Target, the phage head closure protein from Fusobacterium: MNLISKMNNRIEIWRNARVDTDLGVTIEPKLLKKVWADVIPQQSGNVTNEAGNTISNTTKFRIKIRKTDIKADDFLLIAGLRYDIEYIIPDFNKNAYLDIAAVLKGE

Starting nanobody (VHH), numbered sequentially along the chain: DVQLVESGGGVVQPGGSLRLSCVASGYSVSFMAVGWYRQAPGKEREKVAHIAVTGITLYADSAKGRFTISRDESKNTVYLQMNSLRPEDTAAYYCRAKDFITGTAYWGQGTLVTVSS

Predicted structure:
Amino acid sequence: MNLISKMNNRIEIWRNARVDTDLGVTIEPKLLKKVWADVIPQQSGNVTNEAGNTISNTTKFRIKIRKTDIKADDFLLIAGLRYDIEYIIPDFNKNAYLDIAAVLKGE
Amino acid sequence: DVQLVESGGGVVQPGGSLRLSCVASGYSVSFMAVGWYRQAPGKEREKVAHIAVTGITLYADSAKGRFTISRDESKNTVYLQMNSLRPEDTAAYYCRAKDFITGTAYWGQGTLVTVSS
């Protein structure tokens, strides 16, 4: 099985951008793109969801995607939950893929 | 389903203060940009304060220095602290929240503020 057939999770890359409001310019997250990813759970824990329930969920992922315009201050949505980027492996060897360490927001 | 419920309105004398609350249920305020709007009888609705998902706040000129918008994620609530109230602040006040993921906007039912002697 090649790496592309392992990339079976659809994730979203989001970036803060300037937006206009009725009261002036502010900064809000905007969807940059959706990508296929290999997502590898690294750590799990109990988290409080949006409804106030405690659930078990993955708090840290290692993520492999095809090389794309992604920056360390971008964030990811994975299964509807926000993950912030800890680091991105630099592309010194012009690899076709990037490795990303991501952590659940608030952990 | 997402609901917003405003409270904290009432009758105050000029120079008084009120704190409005907008309590969200069914979704977290940390994923929402929230604005406070007001509409006086016979006037168009106007936005008076905004808090972005990022936490950046903006105010209308009529509100600067007197009103403060804030967010308490632990209570899933957005506040509008209104100080030095004037008769022209009399209006129905509404919160509006926009989910940054879906772009869906929600309105509360409103809370009435009356500033009079």
């Amino acid at each position: 099985m090649n790496l592309i057939s392992k990339m079976n999770n659809r994730i979203e890359i989001w970036r803060n951008a300037r937006v206009d409001t009725d009261l002036g310019v502010t900064i809000e997250p905007k969807l940059l793109k959706k990508v296929w990813a290999d997502v590898i759970p690294q750590q799990s824990g109990n988290v409080t969801n949006e409804a106030g329930n405690t659930i078990s969920n993955t708090t840290k992922f290692r993520i492999k995607i095809r090389k794309t315009d992604i920056k360390a201050d971008d964030f990811l949505l994975i299964a509807g939950l926000r993950y912030d980027i800890e680091y991105i492996i630099p592309d010194f060897n012009k690899n076709a893929y990037l490795d990303i360490a991501a952590v659940l927001k608030g952990e | 389903d997402v609901q917003l419920v405003e409270s904290g309105g009432g009758v105050v004398q000029p120079g008084g203060s009120l704190r409005l609350s907008c309590v969200a249920s069914g979704y977290s305020v940390s994923f929402m940009a929230v604005g406070w709007y007001r509409q006086a009888p016979g006037k168009e609705r106007e936005k008076v304060a905004h808090i972005a998902v990022t936490g950046i706040t903006l105010y209308a000129d009529s509100a600067k220095g007197r009103f403060t918008i804030s967010r308490d994620e632990s209570k899933n609530t957005v506040y509008l602290q209104m100080n030095s109230l004037r008769p022209e602040d009399t209006a129905a006040y509404y919160c509006r929240a926009k989910d940054f993921i879906t772009g869906t906007a929600y309105w509360g039912q409103g809370t009435l503020v009356t500033v009079s002697s």

All structures and binding effects described here were computed, not measured.

## Variant 1

I101P, in CDR3, scored below the starting design, which remained the current lead. The binder's Ile101 had packed against target Leu77, whereas proline only grazed target Trp14. The compact ring probably could not reach the leucine, and it may also have constrained the loop.

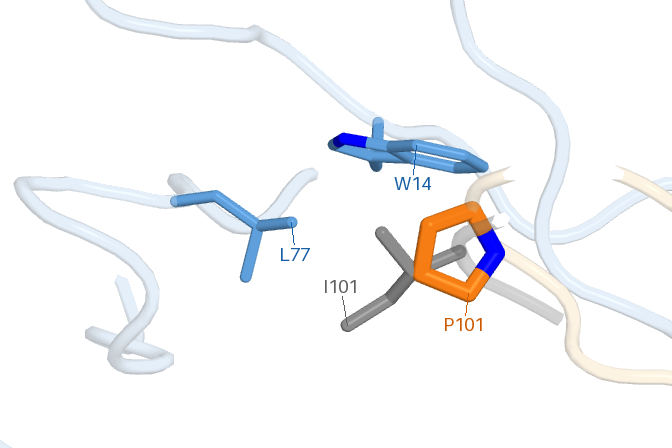
Close-up of I101P with target Trp14 and Leu77, showing the old side chain in gray, the new one in orange and target residues in blue. Each close-up shows one of several predicted models, with close polar atoms joined by dashes; the text follows the consensus of the predictions, so the two can differ.

## Variant 2

Y27F and F31L in CDR1, with I56N in CDR2, scored below the current lead. Binder position 27 had no stable contact in either form, and position 31 stayed at the edge of target Arg82. The clearest change was at binder position 56, where isoleucine had packed on target Ile27 and asparagine merely brushed Thr26 and Ile27. Losing that hydrophobic pairing was a plausible cause, although no edit was isolated.

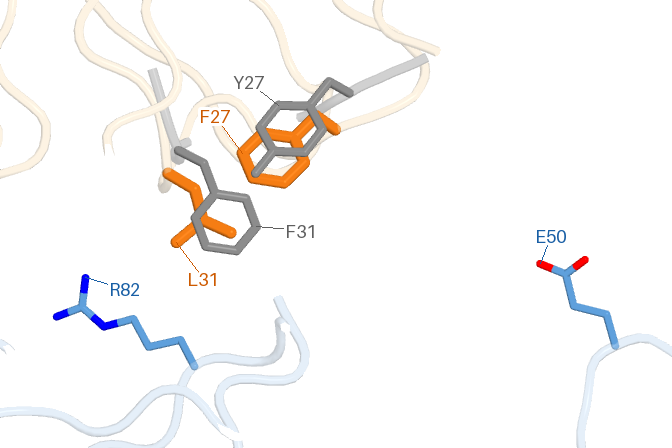
F31L and Y27F, with target Glu50 and Arg82.

## Variant 3

The combination of S28A, L58F and F100Y scored far below the current lead and gave no reliable binding pose. The binder's Ser28 had made no lasting contact, but its Leu58 had rested on the target loop at Leu23 and Gly24, and its Phe100 on target Trp14, Pro29 and Phe75. Added bulk or polarity may have disturbed either nonpolar contact.

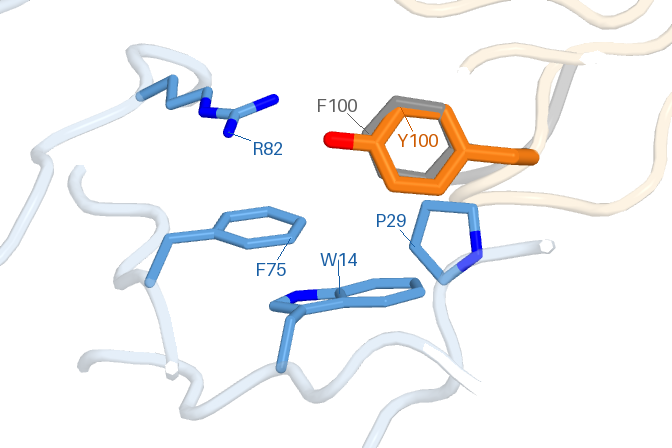
F100Y, with target Trp14, Pro29, Phe75 and Arg82.

## Variant 4

On its own, A52N in CDR2 scored far below the current lead. The binder's Ala52 had sat against target Glu28, and with asparagine the complex could not be modelled with confidence. Binder residues 53 and 54 hydrogen-bonded to the same target strand, so a larger polar side chain probably crowded a close approach.

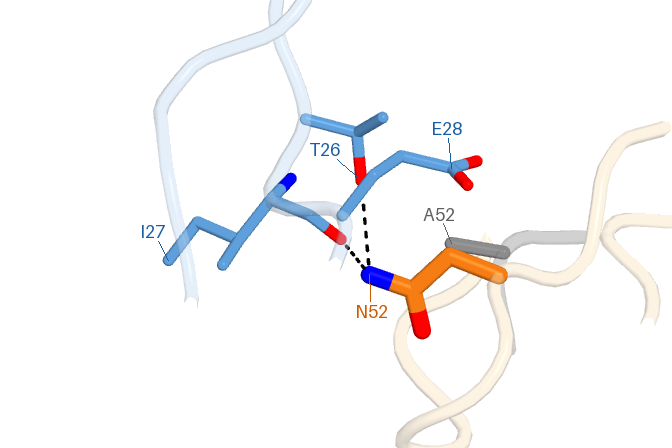
A52N, with target Thr26, Ile27 and Glu28.

## Variant 5

A52N, L58Y and I101Y together scored far below the current lead, again without a dependable pose. The edits enlarged binder side chains that had met target Glu28, the Leu23–Gly24 loop and Leu77, respectively. Since A52N alone had produced the same result, little could be inferred about either tyrosine.

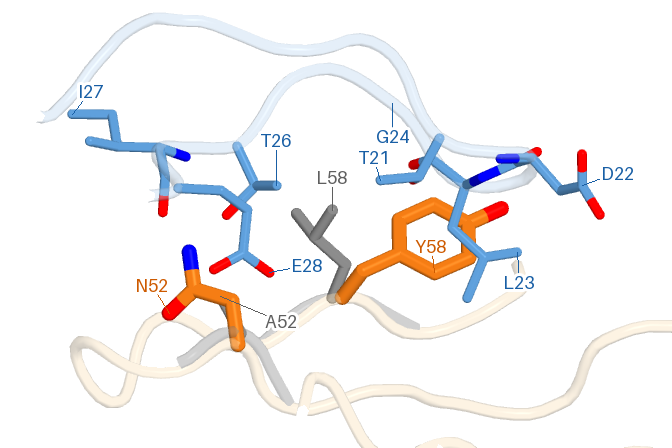
L58Y and A52N laid onto the earlier design's pose, with target Thr21 through Gly24 and Thr26 through Glu28.

## Variant 6

D99L, in CDR3, scored about level with the current lead and was not kept. Neither aspartate nor leucine held a steady contact with the target, which probably explained why removing the charge mattered so little.

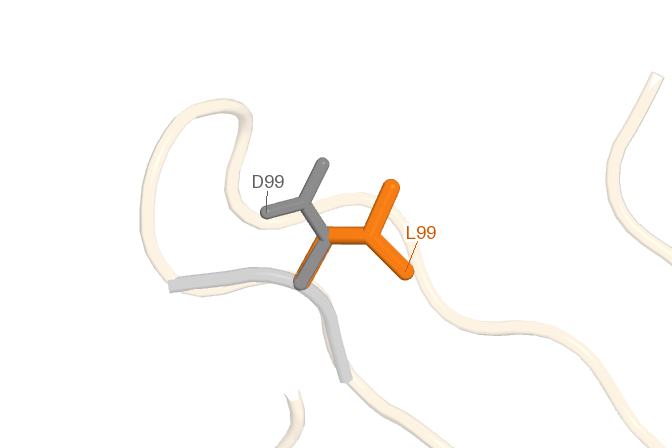
D99L, with no target residue near enough to be drawn.

## Variant 7

With S28T, Y59V and D99L, the design scored above the current lead and replaced it, carrying all three edits forward. The binder's Thr28 lightly touched target Glu107, where serine had made no stable contact. Binder position 59 still only skimmed target Leu23, and Leu99 stayed off the interface. Elsewhere, the binder's Phe100 gained packing on target Leu77.

The edits may have acted indirectly by adjusting the loops. D99L had been neutral alone, which suggested a role for the other edits or for the combination.

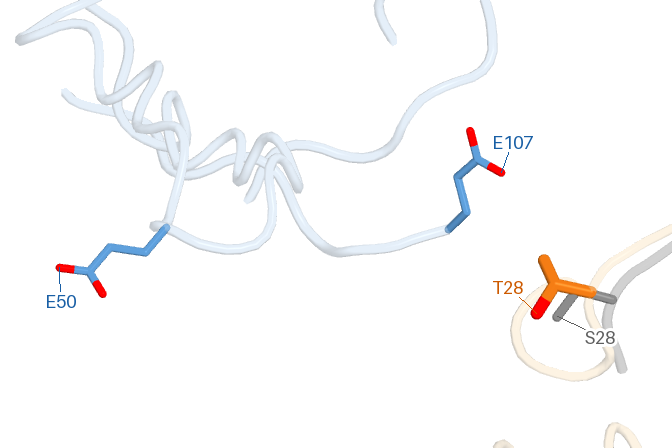
S28T, with target Glu50 and Glu107.

## Variant 8

F100Y, this time alone, scored below the current lead. The binder's tyrosine kept the packing on target Trp14, Pro29 and Phe75 but lost Leu77. In CDR2, His50 gained a hydrogen bond to target Glu28, while Val53 stopped packing on that residue. The added hydroxyl seemed poorly suited to the nonpolar patch, and the new hydrogen bond did not compensate.

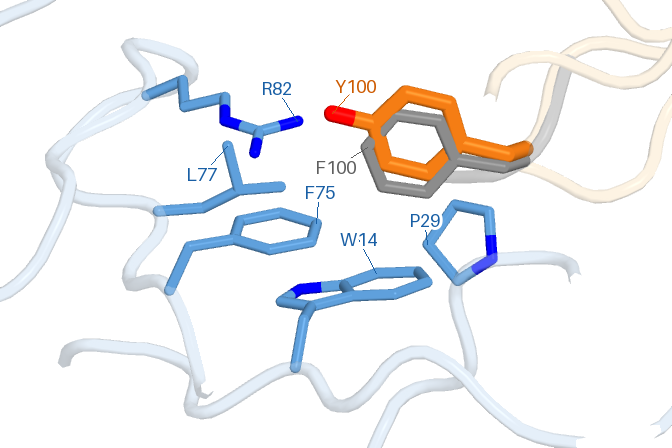
F100Y, with target Trp14, Pro29, Phe75, Leu77 and Arg82.

## Variant 9

A variant bearing V53Q, T54N and F100L scored far below the current lead, and no credible pose emerged. The binder's Val53 had packed on target Glu28 and Pro29, with its backbone hydrogen-bonded to Glu28. Its Thr54 had packed on target Ile27 and bonded to that residue's backbone. Replacing both, along with the aromatic ring at binder position 100, probably disturbed the center of the interface, but the individual effects could not be separated.

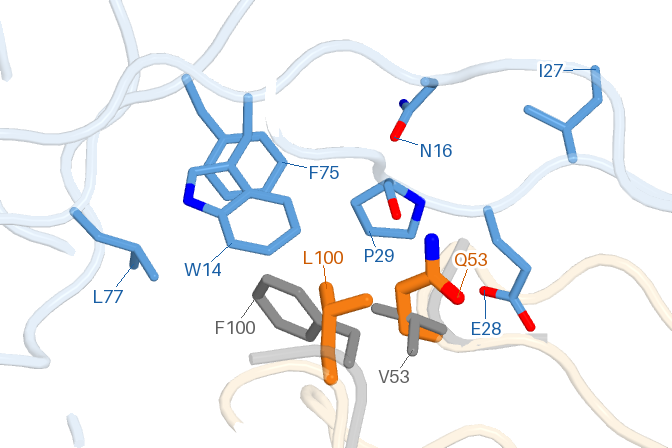
F100L and V53Q laid onto the earlier design's pose, with target Trp14, Asn16, Ile27, Glu28, Pro29, Phe75 and Leu77.

## Variant 10

T28I, F31R and L58D scored far below the current lead and left the pose uncertain. In the current lead, Thr28 grazed target Glu107, Phe31 packed on target Leu77 and Arg82, and Leu58 lay on target Leu23 and Gly24. The new arginine would have faced a like charge, and the aspartate a nonpolar surface. Either mismatch could have contributed.

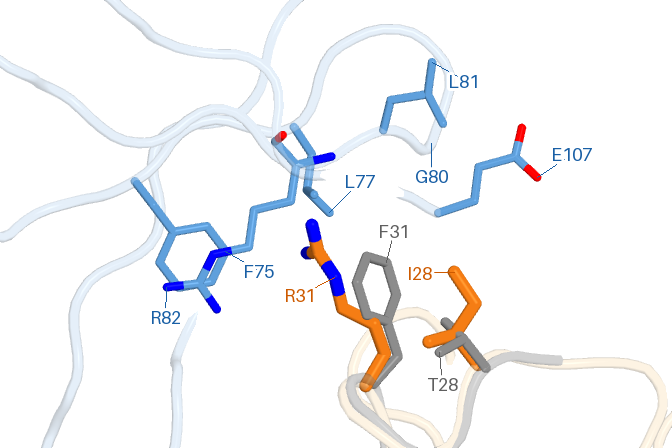
F31R and T28I laid onto the earlier design's pose, with target Phe75, Leu77, Gly80, Leu81, Arg82 and Glu107.

## Variant 11

Together, A33E, V53M and T54E scored far below the current lead. The binder's Glu33 put a negative charge near target Glu28, which alanine had only brushed. Its Met53 lost the hydrogen bond and packing to Glu28, and only grazed target Pro29 and Arg82. Its Glu54 still packed on target Ile27 but gave up the bond to that backbone, instead forming a hydrogen bond and packing with Asn16 and a salt bridge with Arg82.

The pose shifted. The binder's Lys98 paired with target Glu28 and its Leu58 reached target Val25, while its Lys47, His50 and Ala52 lost their packing on target Asp22, Thr21 and Glu28, respectively. The new salt bridges apparently could not offset the repulsion and the lost fit.

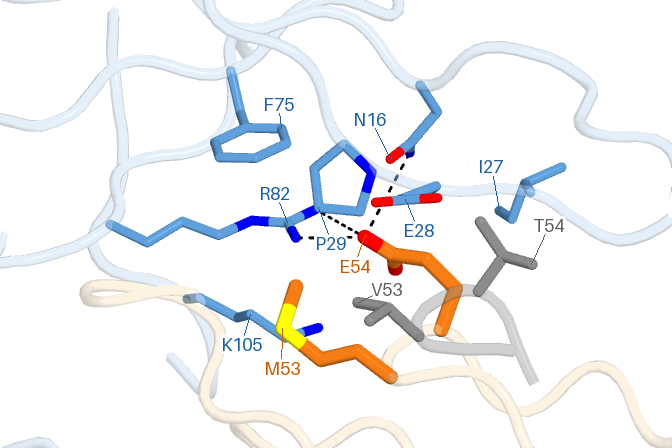
T54E and V53M, with target Asn16, Ile27, Glu28, Pro29, Phe75, Arg82 and Lys105.

## Variant 12

The CDR1 edit M32F scored above the current lead and was carried forward. Neither side chain made steady contact with the target, and the binder's Phe100 lost its packing on target Leu77, so the contacts did not explain the gain. Phenylalanine may have supported the binder's loops from within.

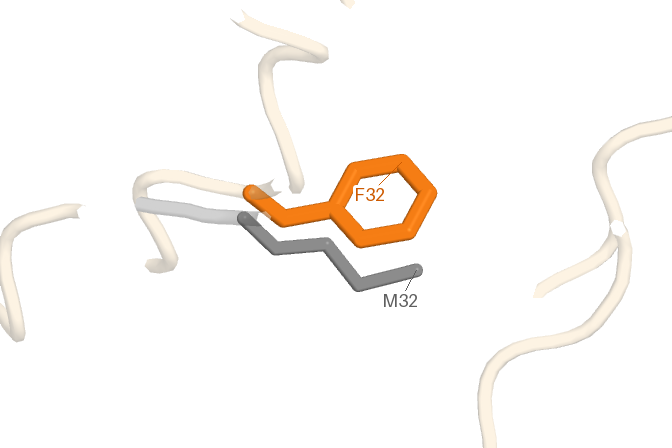
M32F, with no target residue within drawing range.

## Variant 13

T28S, F32L and A33S scored on a par with the current lead and were not adopted. The binder's Ser28 lost the faint contact with target Glu107, Leu32 stayed off the interface, and Ser33 brushed target Glu28 as alanine had. The binder's His50 gained a hydrogen bond to Glu28, while its Phe31 lost packing on target Arg82. These changes may have offset one another, and neither Thr28 nor Phe32 appeared indispensable to the binder.

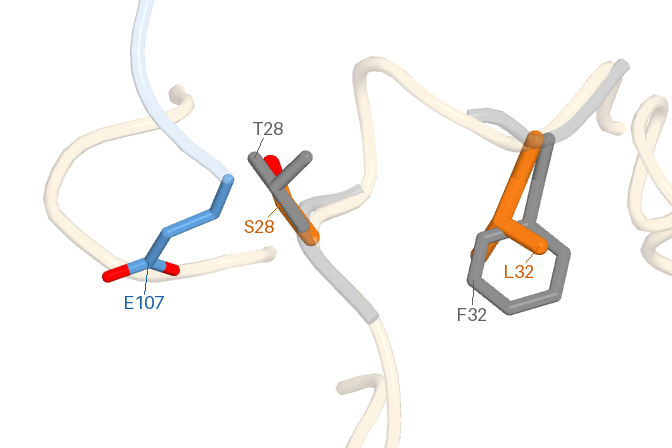
T28S and F32L, with target Glu107.

## Variant 14

V53I, in CDR2, scored far below the current lead. The binder's isoleucine still packed on target Pro29, but both the backbone hydrogen bond and the packing to target Glu28 disappeared. The extra methylene group probably pushed the loop away from the strand. This single edit suggested a tight size limit, consistent with the earlier variants containing glutamine or methionine here.

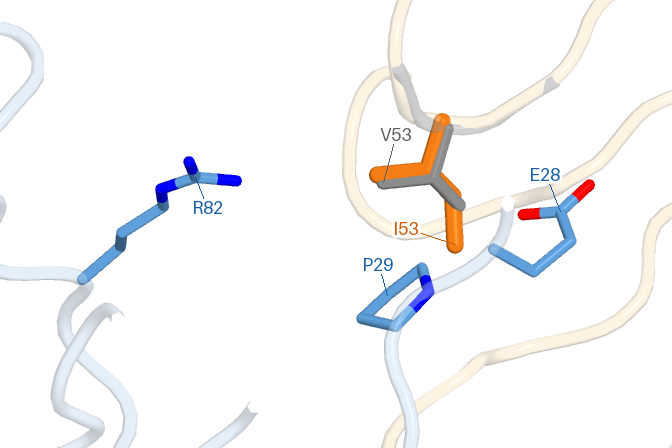
V53I, with target Glu28, Pro29 and Arg82.

## Variant 15

Combining T28P, A33S and I101G gave a variant that scored far below the current lead. The binder's Pro28 lost the light touch on target Glu107, and its Ser33 remained marginal to target Glu28. Its Gly101 gave up the packing on target Leu77 and only skimmed Trp14, although Phe100 regained Leu77. The missing side chain was a plausible cause, echoing I101P, but proline and glycine could also have altered their loops' shapes.

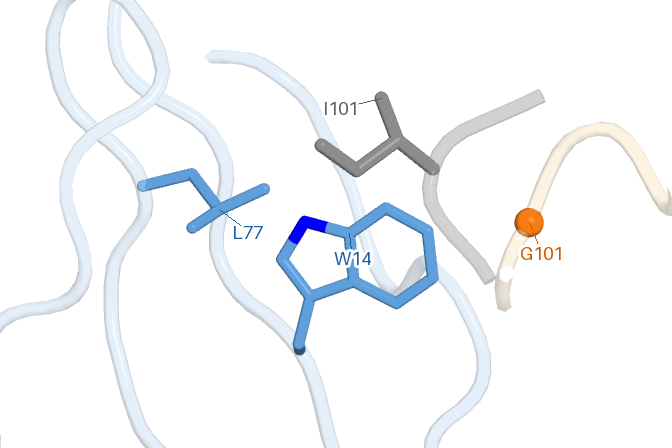
I101G, with target Trp14 and Leu77.

## Variant 16

T28I, V53L and F100R scored far below the current lead, with no trustworthy pose. The binder's Thr28 had been peripheral, near target Glu107. Leucine, however, enlarged the closely fitted side chain against target Glu28 and Pro29, and arginine replaced the ring on target Trp14, Pro29 and Phe75 with a charge. Either change might have been sufficient.

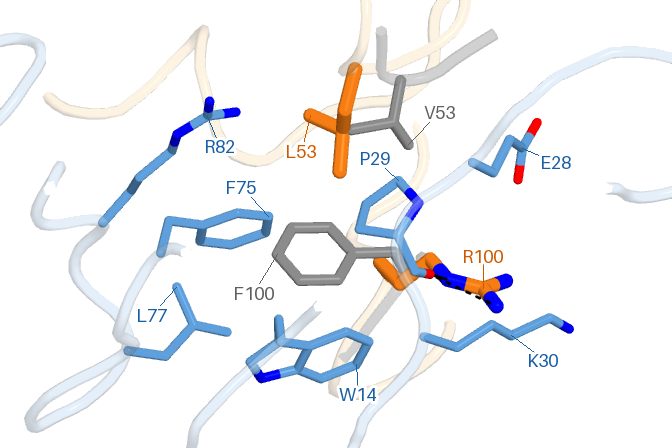
F100R and V53L, with target Trp14, Glu28, Pro29, Lys30, Phe75, Leu77 and Arg82.

## Variant 17

A52G scored about the same as the current lead, which was retained. The binder's Ala52 by then only brushed target Thr26, Ile27 and Glu28, and glycine brushed Glu28 alone. The binder's Thr54 gained a hydrogen bond to Glu28. Set beside A52N, this suggested that smallness mattered more here than the methyl group's contacts.

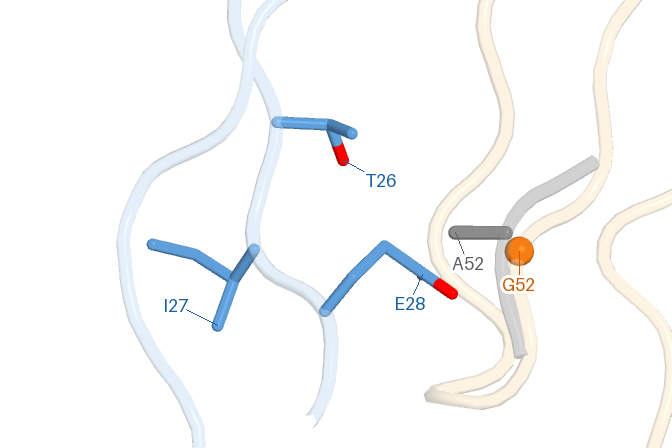
A52G, with target Thr26, Ile27 and Glu28.

## Variant 18

V59Y, I101T and G103N scored roughly even with the current lead and were not carried forward. The binder's Tyr59 grazed target Leu23 as valine had, and position 103 stayed off the interface. Its Thr101 only lightly touched target Trp14 and Leu77, while its Phe100 regained packing on Leu77. Threonine is branched like isoleucine and may have preserved the loop's shape better than proline or glycine, though the accompanying edits left this uncertain.

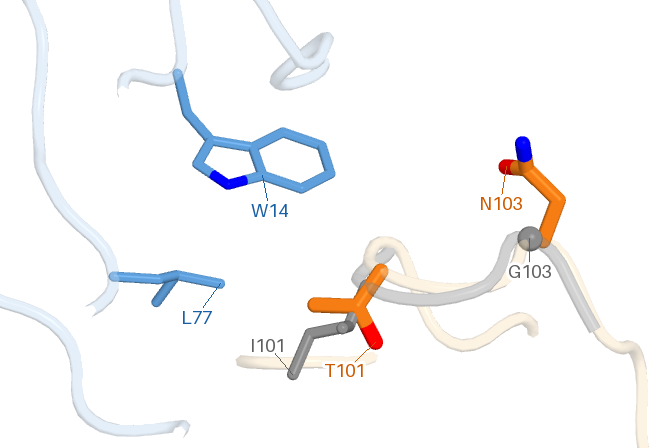
I101T and G103N, with target Trp14 and Leu77.

## Variant 19

F31W, in CDR1, scored level with the current lead and was not kept. The binder's tryptophan preserved the packing on target Leu77 but lost that on Arg82. The site seemed to accommodate a larger aromatic ring without benefiting from it.

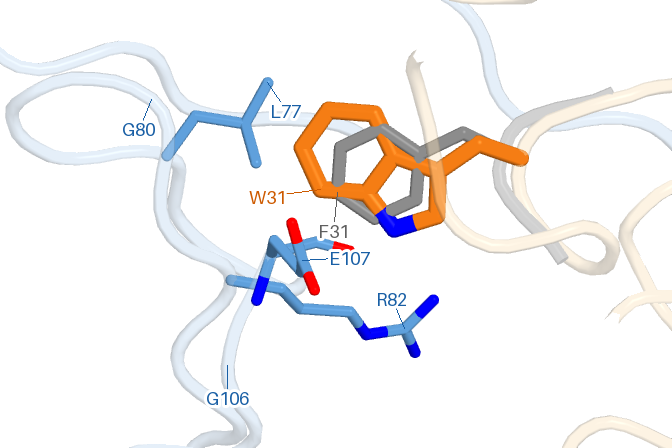
F31W, with target Leu77, Gly80, Arg82, Gly106 and Glu107.

## The resulting design

The best design was variant 12, which carried S28T, M32F, Y59V and D99L. It scored far above the starting design, and its interface was predicted with confidence. None of the retained edits made a firm target contact, so their effect on predicted binding was probably indirect.

Final sequence: DVQLVESGGGVVQPGGSLRLSCVASGYTVSFFAVGWYRQAPGKEREKVAHIAVTGITLVADSAKGRFTISRDESKNTVYLQMNSLRPEDTAAYYCRAKLFITGTAYWGQGTLVTVSS

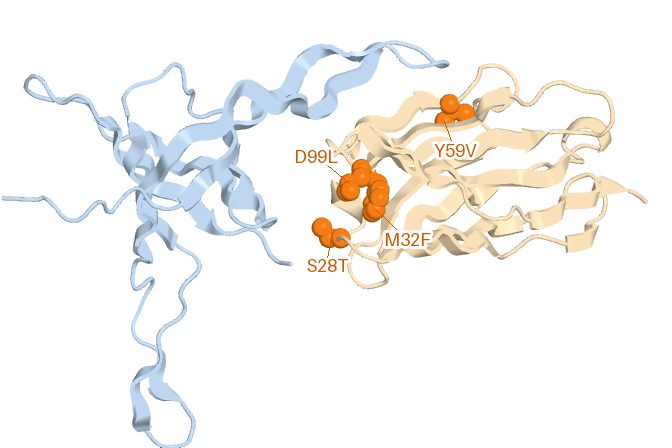
The whole final complex, with the target in pale blue, the binder in pale orange and side chains that differ from the start as orange spheres.

The predictions favored a close CDR2 fit along the target's Ile27–Pro29 stretch. This meant alanine or glycine at binder position 52, valine at 53 with its backbone bonded to target Glu28, and threonine at 54 bonded to the backbone of target Ile27. The binder's Ile56 added hydrophobic packing on Ile27, while its Leu58, Lys47 and His50 covered the target's Thr21–Gly24 loop.

On the target's nonpolar patch, the predictions favored phenylalanine at binder position 100 against Trp14, Pro29 and Phe75. Target Leu77 was met by an aromatic residue at binder position 31 and by isoleucine at 101, where threonine was tolerated in combination.

The clearest binder edits to avoid were those that enlarged position 52 or 53, added a hydroxyl at 100 or placed proline at 101. Variants with several edits also argued, less directly, against an acidic residue near target Glu28, a basic one near target Arg82, glycine at binder position 101, and polar or charged replacements for the binder's hydrophobic contacts.